# Reading the interface of a minibinder for a NIPSNAP protein

The target is a bacterial NIPSNAP domain-containing protein. Its site is built largely from loops, where a tryptophan and several prolines lie among charged side chains.

Target sequence: MTIAAAPTPPEEIIELRRYRLRPGQRETLIDLFDAEFIVPQEAAGMRVIGQFRDLDDSESFTWFRGFPTMDARRQALADFYGGPVWQQHGPAANVTMVNSDNVLLLRPAYLGGGLPCLPRRSADSPAVIEVAVASLAPGGETDFAAAFRAEAAPRLAALGAGLLGALVTERSPNSFPRLPVREGESTFVWVAEFATSAAYDAHRARRTADPLWRDTIFPALDRRLWRPLEILRLSPTRGSALGSYASAIQR

Starting binder, 93 residues: MRSAEEFLEELIERMRRRIRELPEEAREIAERKFPWLKEHLRAQLRWKMRRRGRRGYSDDDFDEEEYEEEFERFMEYIMRQAGGGRRSRRYQQ

Predicted structure:
């Protein structure tokens, strides 16, 4: 049975958050996050979009959260981090972390580029999420996004990628300075899903060998970067809305 | 023992010297892109220094090897872009 695709917010502030954790502490943080932090963040007005283990770094936890506006972000973060759940459980979360400041503030690159709104699940998932981060010269987001939309996105999809989002830097000043973000950068981020690790590996092999991608599309994107494209290979946690299709799938 | 700021400025000067020694095509590409890498590294350092001691953040979070690796990835990337327009099958795509 096919379920209609979840709506994609046309305007949203999205944080991509990548934490470096102490050795052996990733599952401790994930358990705490799933038990204590999803519902209260949503009650404060945030969207907890998805959470992931990095399959190439056992000490890395990656996740997205969303807000309607930068001002809404300020208020929601003040309410959550000033609230009783964080007061009670925040210290336990903080002791798992070496560094929680690798945060990008993003927004949809174009209509339809936002991340889907999916119901929270509590289920294991074999899916793999690819997050690609492109580092651009200042102001390069619009041109990169246009090239991605016109050429790269259709080809990735033709090669089997389930595209979920295309995001660019939100240039507004950080609305909650108590939590640092990476400032002064221009980035483009794409998000794609694959049914399994095997499907992702097969996709990457096909992509690398594809003459159109290899010889034309990727080189054109790559010349816009000032450093190599960064690719994350991610596995959804049980509590992640994004990447959890197994029992009540929306697109 | 040098400060983090002194280390970074010494690294930047080493990077500038290595860029000057590149073949012409690679040097031209690097000179266009290096200002962005340089500003990125400086901004990252300022950011880390502002946070020292605020959330248990410590000087141990400053890792010279991380910055050295960033430079080496930059140089590798420049050389691949300069290599006649052809890319290795193994290049990150």
């Amino acid at each position: 049975m096919t379920i209609a695709a979840a709506p994609t917010p046309p305007e949203e502030i999205i944080e991509l958050r990548r934490y470096r954790l102490r050795p052996g502490q990733r599952e401790t943080l994930i358990d705490l996050f799933d038990a204590e932090f999803i519902v209260p963040q949503e009650a404060a007005g945030m969207r907890v979009i998805g959470q992931f283990r990095d399959l190439d770094d056992s000490e890395s936890f990656t996740w997205f959260r969303g807000f309607p506006t930068m001002d809404a972000r300020r208020q929601a973060l003040a309410d959550f981090y000033g609230g009783p759940v964080w007061q009670q459980h925040g210290p336990a979360a903080n002791v798992t972390m070496v560094n929680s400041d690798n945060v990008l503030l993003l927004r949809p690159a174009y209509l339809g580029g936002g991340l889907p709104c999916l119901p929270r699940r509590s289920a294991d998932s074999p899916a793999v999420i690819e997050v690609a981060v492109a580092s651009l010269a200042p102001g390069g987001e619009t041109d990169f996004a246009a090239a991605f939309r016109a050429e790269a996105a259709p080809r990735l999809a033709a090669l089997g990628a389930g595209l979920l989002g295309a995001l660019v830097t939100e240039r507004s000043p950080n609305s909650f300075p108590r939590l640092p973000v990476r400032e002064g950068e221009s980035t483009f981020v794409w998000v794609a899903e694959f049914a399994t690790s095997a499907a992702y590996d097969a996709h990457r092999a096909r992509r690398t060998a594809d003459p159109l991608w290899r010889d034309t599309i990727f080189p054109a994107l790559d010349r816009r970067l000032w450093r190599p494209l960064e690719i994350l290979r991610l596995s959804p946690t049980r509590g992640s809305a994004l990447g959890s299709y197994a029992s009540a799938i929306q697109r | 023992m040098r400060s983090a700021e002194e280390f970074l400025e010494e690294l930047i000067e080493r990077m500038r010297r290595r860029i000057r020694e590149l073949p012409e095509e690679a040097r031209e590409i690097a000179e266009r892109k290096f200002p962005w890498l340089k500003e990125h590294l400086r901004a990252q350092l300022r950011w880390k220094m502002r946070r020292r001691g605020r959330r248990g953040y410590s000087d141990d979070d400053f890792d010279e090897e991380e910055y050295e690796e960033e430079f080496e990835r930059f140089m590798e990337y420049i050389m691949r872009q300069a290599g006649g327009g052809r890319r290795s099958r193994r290049y990150q795509q």

All structures and binding effects described here are predictions, and none has been measured.

At the start, binder helices 2 and 4 meet the target's Trp226 and Arg227. The far end of helix 2 reaches target Asp101, and the binder's tail lies against target Phe218. Each mutant is made from, and compared with, the current lead, initially this design.

## The helices and tail

Histidine 40 to phenylalanine, with arginine 73 to glutamate, scores level with the current lead and is not kept. On helix 2, His40 packs against target Trp226 and hydrogen-bonds to Arg227. Phenylalanine trades that bond for added packing against target Glu185 and Arg227, perhaps an even exchange. Neither residue at 73, on helix 4, holds a contact.

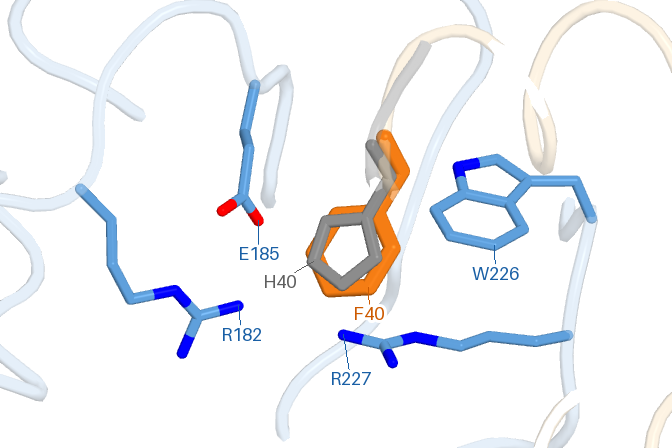
Histidine 40 (gray) to phenylalanine (orange), with target Glu185, Trp226 and Arg227 (blue). Here and below, any dashes link polar atoms that lie close in one sampled model; the description keeps to bonds found in a majority of the models.

Leucine 37 to glycine, with histidine 40 to glutamate, is disfavored by the calculation. Both original residues rest on target Trp226, and the mutant cannot be placed reliably. Glycine removes a nonpolar side chain and tends to destabilize helices, though either mutation could be responsible.

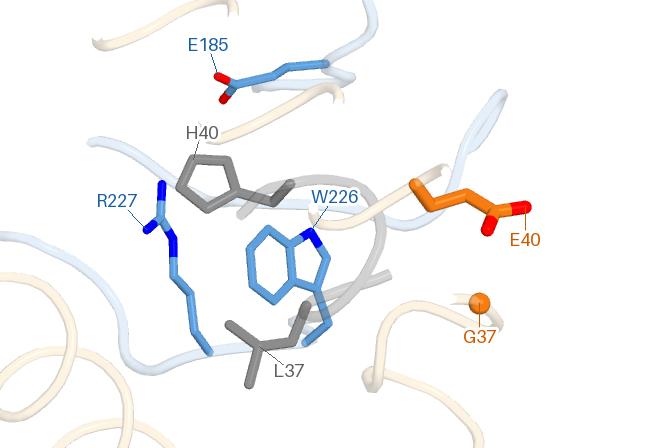
Leucine 37 to glycine and histidine 40 to glutamate, overlaid on the earlier pose beside target Trp226 and Arg227.

Arginine 51 to histidine is a predicted loss. This helix 2 arginine forms a salt bridge with target Asp101 and lies against Pro180. Histidine, shorter and mostly neutral, probably cannot replace it, and the pose becomes uncertain.

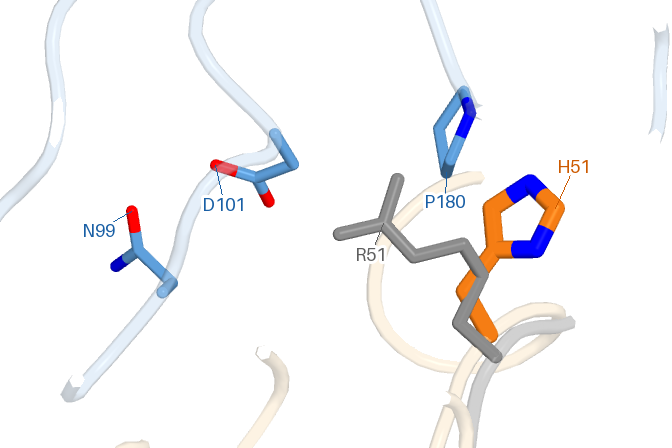
Arginine 51 to histidine, near target Asp101 and Pro180.

Glutamine 92 to histidine scores below the current lead. This tail glutamine only grazes target Arg204, Phe218, Leu229 and Ile231, which does little to explain why the mutant lacks a dependable pose.

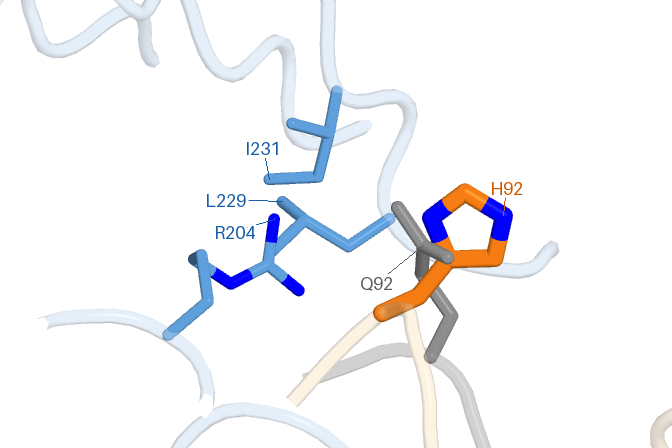
Glutamine 92 to histidine, near target Arg204, Leu229 and Ile231.

Glutamate 70 to arginine, with arginine 73 to methionine, is strongly disfavored, and no clear pose emerges. Glu70 on helix 4 pairs with target Arg227, so reversing its charge plausibly turns attraction into repulsion. The methionine's share is unknown.

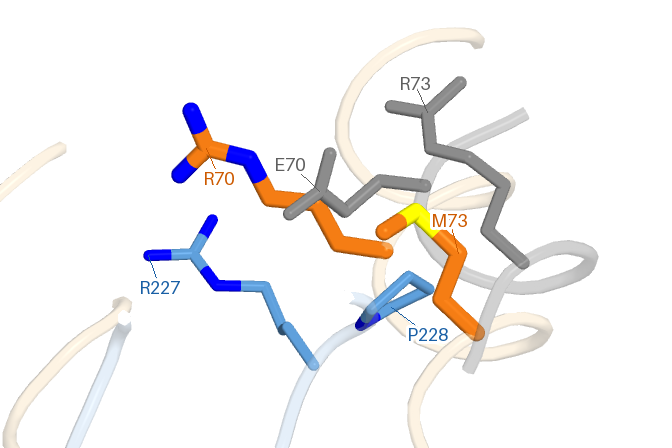
Glutamate 70 to arginine and arginine 73 to methionine, beside target Arg227 and Pro228.

## Around the target's tryptophan loop

Tryptophan 36 to isoleucine, with tryptophan 47 to arginine, brings a large predicted gain and becomes the current lead. Both sit on helix 2. Ile36 keeps the packing against target Ala137, Pro138 and Trp226, while position 47 leaves target Asp101, Pro180 and Val181 for Arg182. Shedding bulky rings may let the helix settle better, but neither mutation can be credited alone.

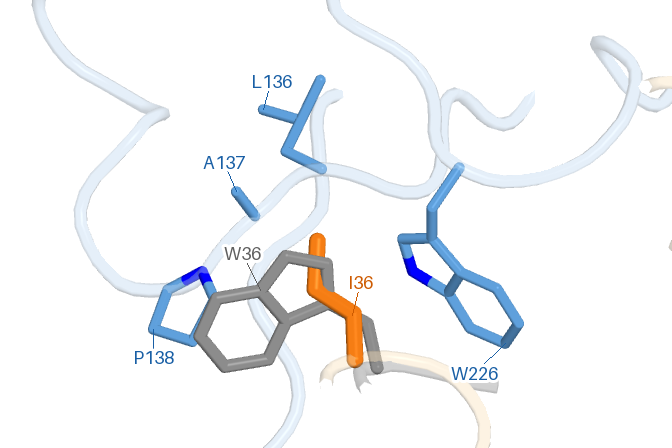
Tryptophan 36 to isoleucine, beside target Ala137, Pro138 and Trp226.

Arginine 47 to aspartate, with glutamine 81 to tyrosine, makes a poorer predicted binder. Position 47 moves from target Arg182 to Gly184, and position 81 on helix 4 exchanges a hydrogen bond to target Asp222 for packing against Pro228. The binder shifts: its Lys33 gains a salt bridge to target Asp222, but its Ile36 and Tyr77 lose some of their contacts, which may outweigh that.

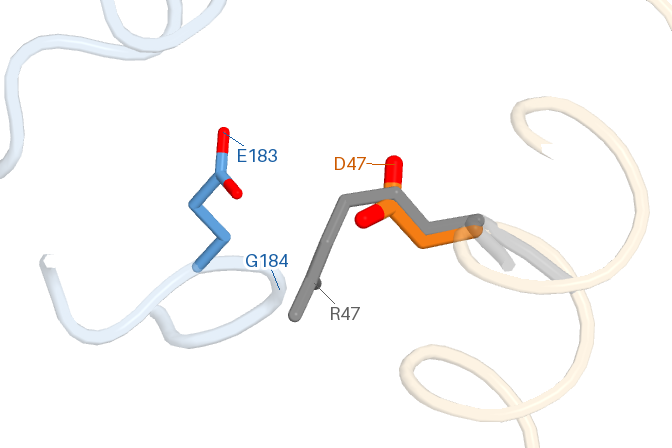
Arginine 47 to aspartate near target Glu183 and Gly184, with the old binder overlaid on the new pose.

Tyrosine 77 to asparagine, with glutamine 92 to leucine, scores far below the current lead and leaves the pose unresolved. Tyr77 on helix 4 lies along target Leu225 through Pro228 and hydrogen-bonds to the backbone of Asp222 and Leu225. Asparagine is probably too short to do both, although replacing Gln92, now against target Phe218, may also matter.

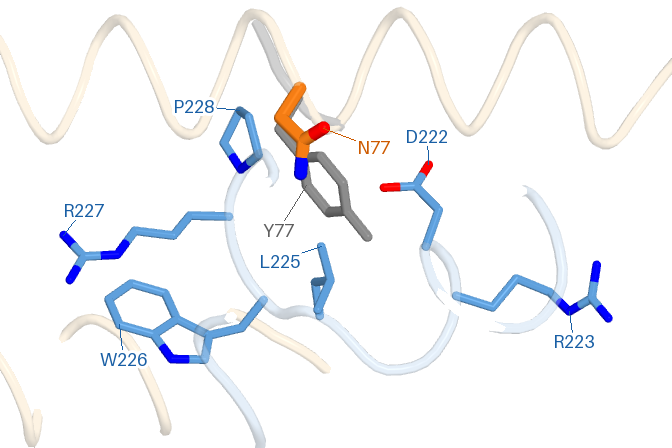
Tyrosine 77 to asparagine, overlaid on the earlier pose beside target Asp222 and Leu225 through Pro228.

Histidine 40 to phenylalanine and arginine 73 to glutamate return, and this time the pair is favored and carried forward. Phe40 extends the packing from target Trp226 to Glu185 and Arg227, and Glu73 rests on target Pro228, which arginine only brushed. Binder Arg47 also gains packing against target Asp101, while nearing the like charge of Arg182. The same mutations can evidently fare differently once their surroundings change.

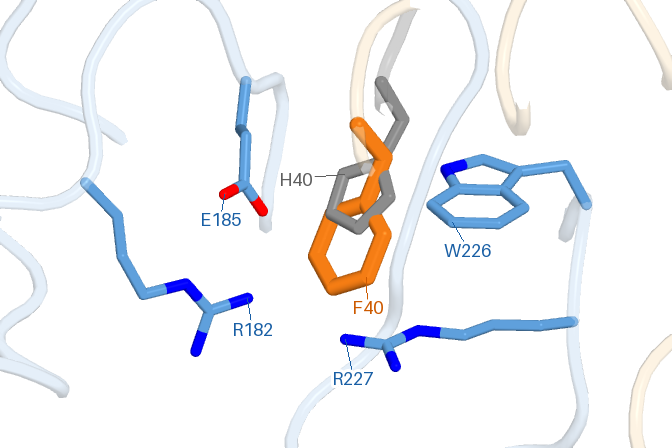
Histidine 40 to phenylalanine, beside target Glu185, Trp226 and Arg227.

## The rim and beyond

Glutamate 5 to aspartate, with lysine 38 to alanine, leaves the prediction essentially unchanged and is set aside. These positions, on helices 1 and 2, have no lasting target contact before or after, although some helix 4 contacts rearrange.

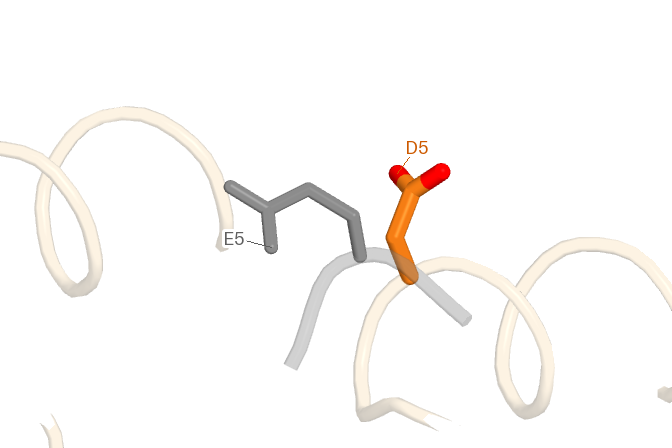
Glutamate 5 to aspartate, with no target residue near enough to draw.

Glutamine 93 to tryptophan is computed to be neutral, so the current lead stands. This tail position keeps its contacts with target Arg207 and Phe218, adding a backbone hydrogen bond to Trp213 and packing against Leu229 and Ile231. Among changes elsewhere, binder Arg47 loses a salt bridge to target Asp101. Extra contacts need not improve predicted binding.

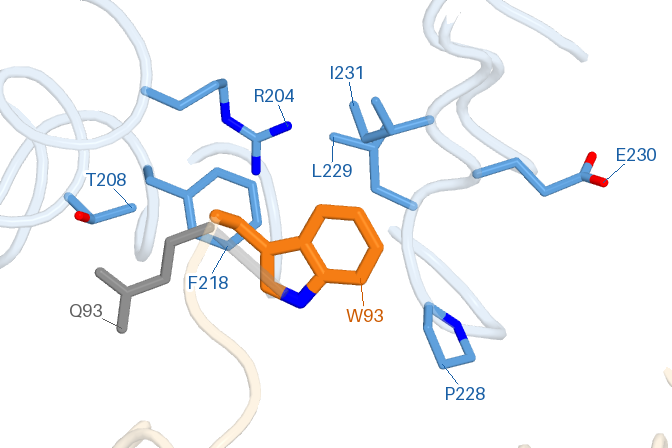
Glutamine 93 to tryptophan, near target Phe218, Leu229 and Ile231.

Isoleucine 36 to tyrosine scores above the current lead and replaces it. The target partners remain Ala137, Pro138 and Trp226, but a flat ring, smaller than the original tryptophan's, may cover them better. Distant changes could contribute too: binder Arg80 gains a salt bridge to target Asp222 and binder Asp61 meets target Val98, while the bridge from binder Arg47 to target Asp101 goes.

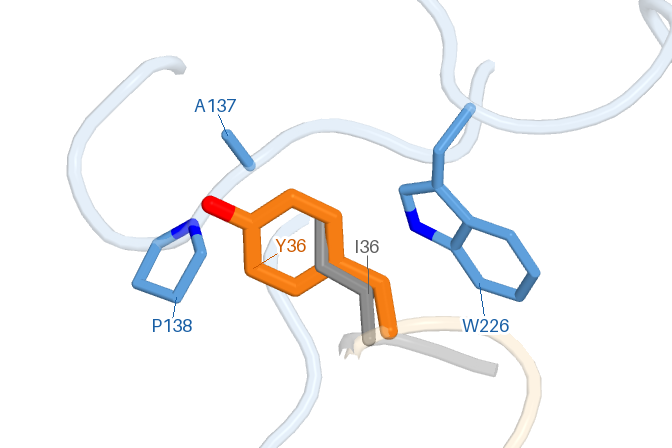
Isoleucine 36 to tyrosine, beside target Ala137, Pro138 and Trp226.

Aspartate 61 to arginine makes little predicted difference and is not adopted. On helix 3, Asp61 pairs with target Arg20 and contacts Val98 and Asn99, whereas arginine holds none of these. Neighbors seem to compensate, as binder Asp59 and Asp60 form new salt bridges to target Arg22 and Arg20, respectively.

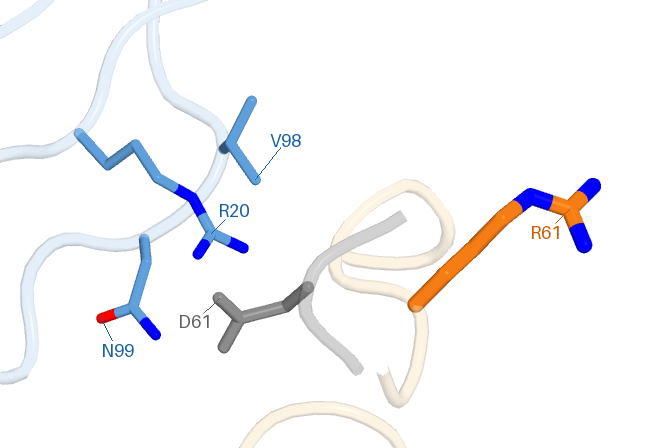
Aspartate 61 to arginine, near target Arg20, Val98 and Asn99.

## The flanks of the central patch

Leucine 37 to valine, with glutamate 73 to methionine, roughly ties with the current lead, which stays. Position 37 still touches target Trp226 and position 73 target Pro228, suggesting that the latter does not need a negative charge.

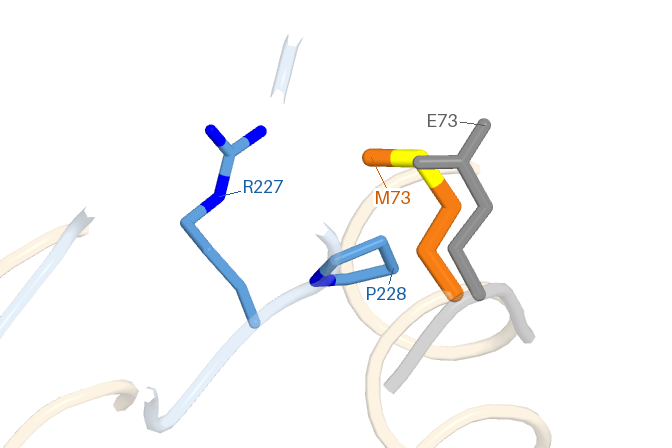
Glutamate 73 to methionine, beside target Arg227 and Pro228.

Lysine 33 to tyrosine, with arginine 47 to tyrosine, is computed to be highly unfavorable, with no trustworthy pose. Lys33 on helix 2 hydrogen-bonds to the backbone of target Arg223 and Leu225, and Arg47 lies against target Asp101 and Arg182. Rigid rings may fit poorly in place of these flexible chains, but the two effects cannot be separated.

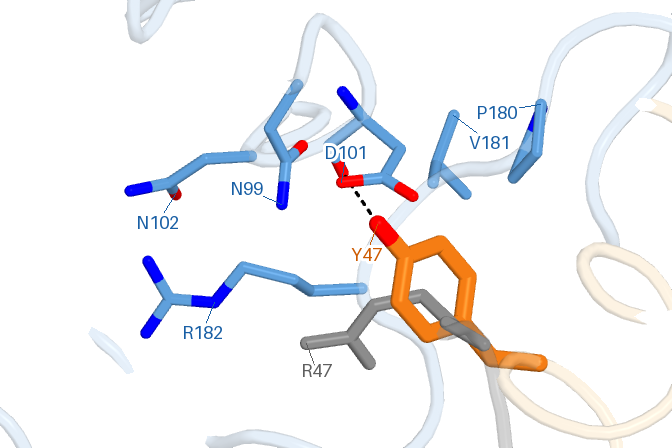
Arginine 47 to tyrosine, near target Asp101, Pro180 and Arg182.

Glutamate 70 to leucine scores about the same and is not retained. The salt bridge to target Arg227 dwindles to a glancing contact, so it appears dispensable. The earlier loss with Arg70 may therefore reflect repulsion, or the accompanying mutation, more than a missing bridge.

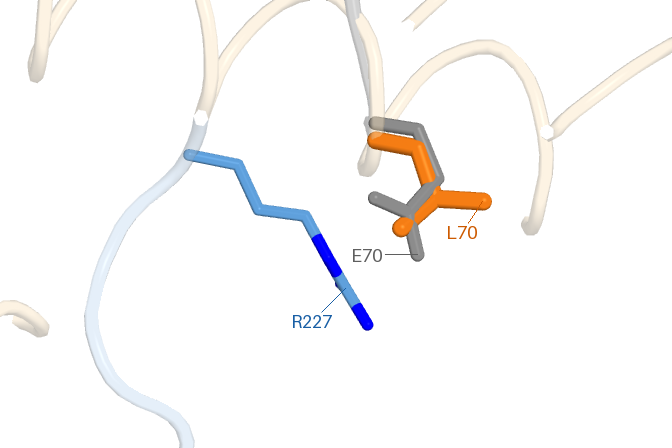
Glutamate 70 to leucine, beside target Arg227.

Tyrosine 91 to phenylalanine is neither favored nor disfavored, and the tyrosine stays. Without its hydroxyl, this previously unengaged tail residue settles against target Pro228, to no computed benefit.

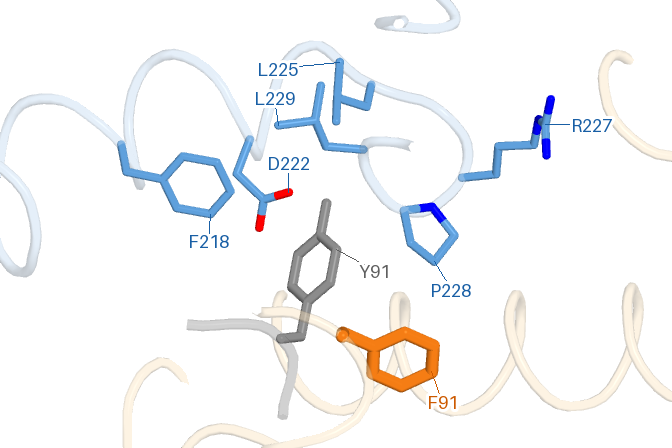
Tyrosine 91 to phenylalanine, near target Phe218, Pro228 and Leu229.

## The whole interface

The best design carries Tyr36, Phe40, Arg47 and Glu73. It is a far better predicted binder than the start, and its interface is modelled with confidence.

Final sequence: MRSAEEFLEELIERMRRRIRELPEEAREIAERKFPYLKEFLRAQLRRKMRRRGRRGYSDDDFDEEEYEEEFEEFMEYIMRQAGGGRRSRRYQQ

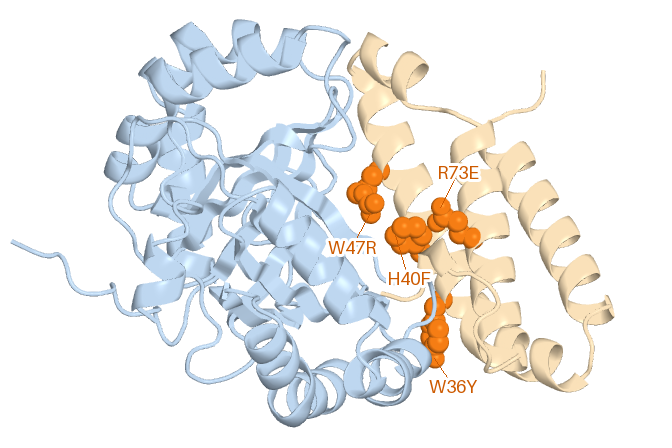
The final complex, with the target pale blue, the binder pale orange and side chains that differ from the start as orange spheres.

The predictions favor a binder that surrounds target Trp226 and its loop with aromatic and nonpolar side chains: tyrosine at 36, leucine or valine at 37, phenylalanine at 40 and tyrosine at 77. Binder Lys33 and Tyr77 also hydrogen-bond to that loop's backbone. Around this core, the favored design has arginine at 47, glutamate or methionine at 73, Arg80 and Gln81 facing target Asp222, and helix 3 aspartates facing target Arg20 and Arg22.

The calculations argue against histidine at 51 or 92, and give no reward for the added tail packing. Paired mutations also suggest, less directly, avoiding glycine at 37 with glutamate at 40, a positive charge at 70, a short side chain at 77, tyrosines at 33 and 47, and aspartate at 47 with tyrosine at 81.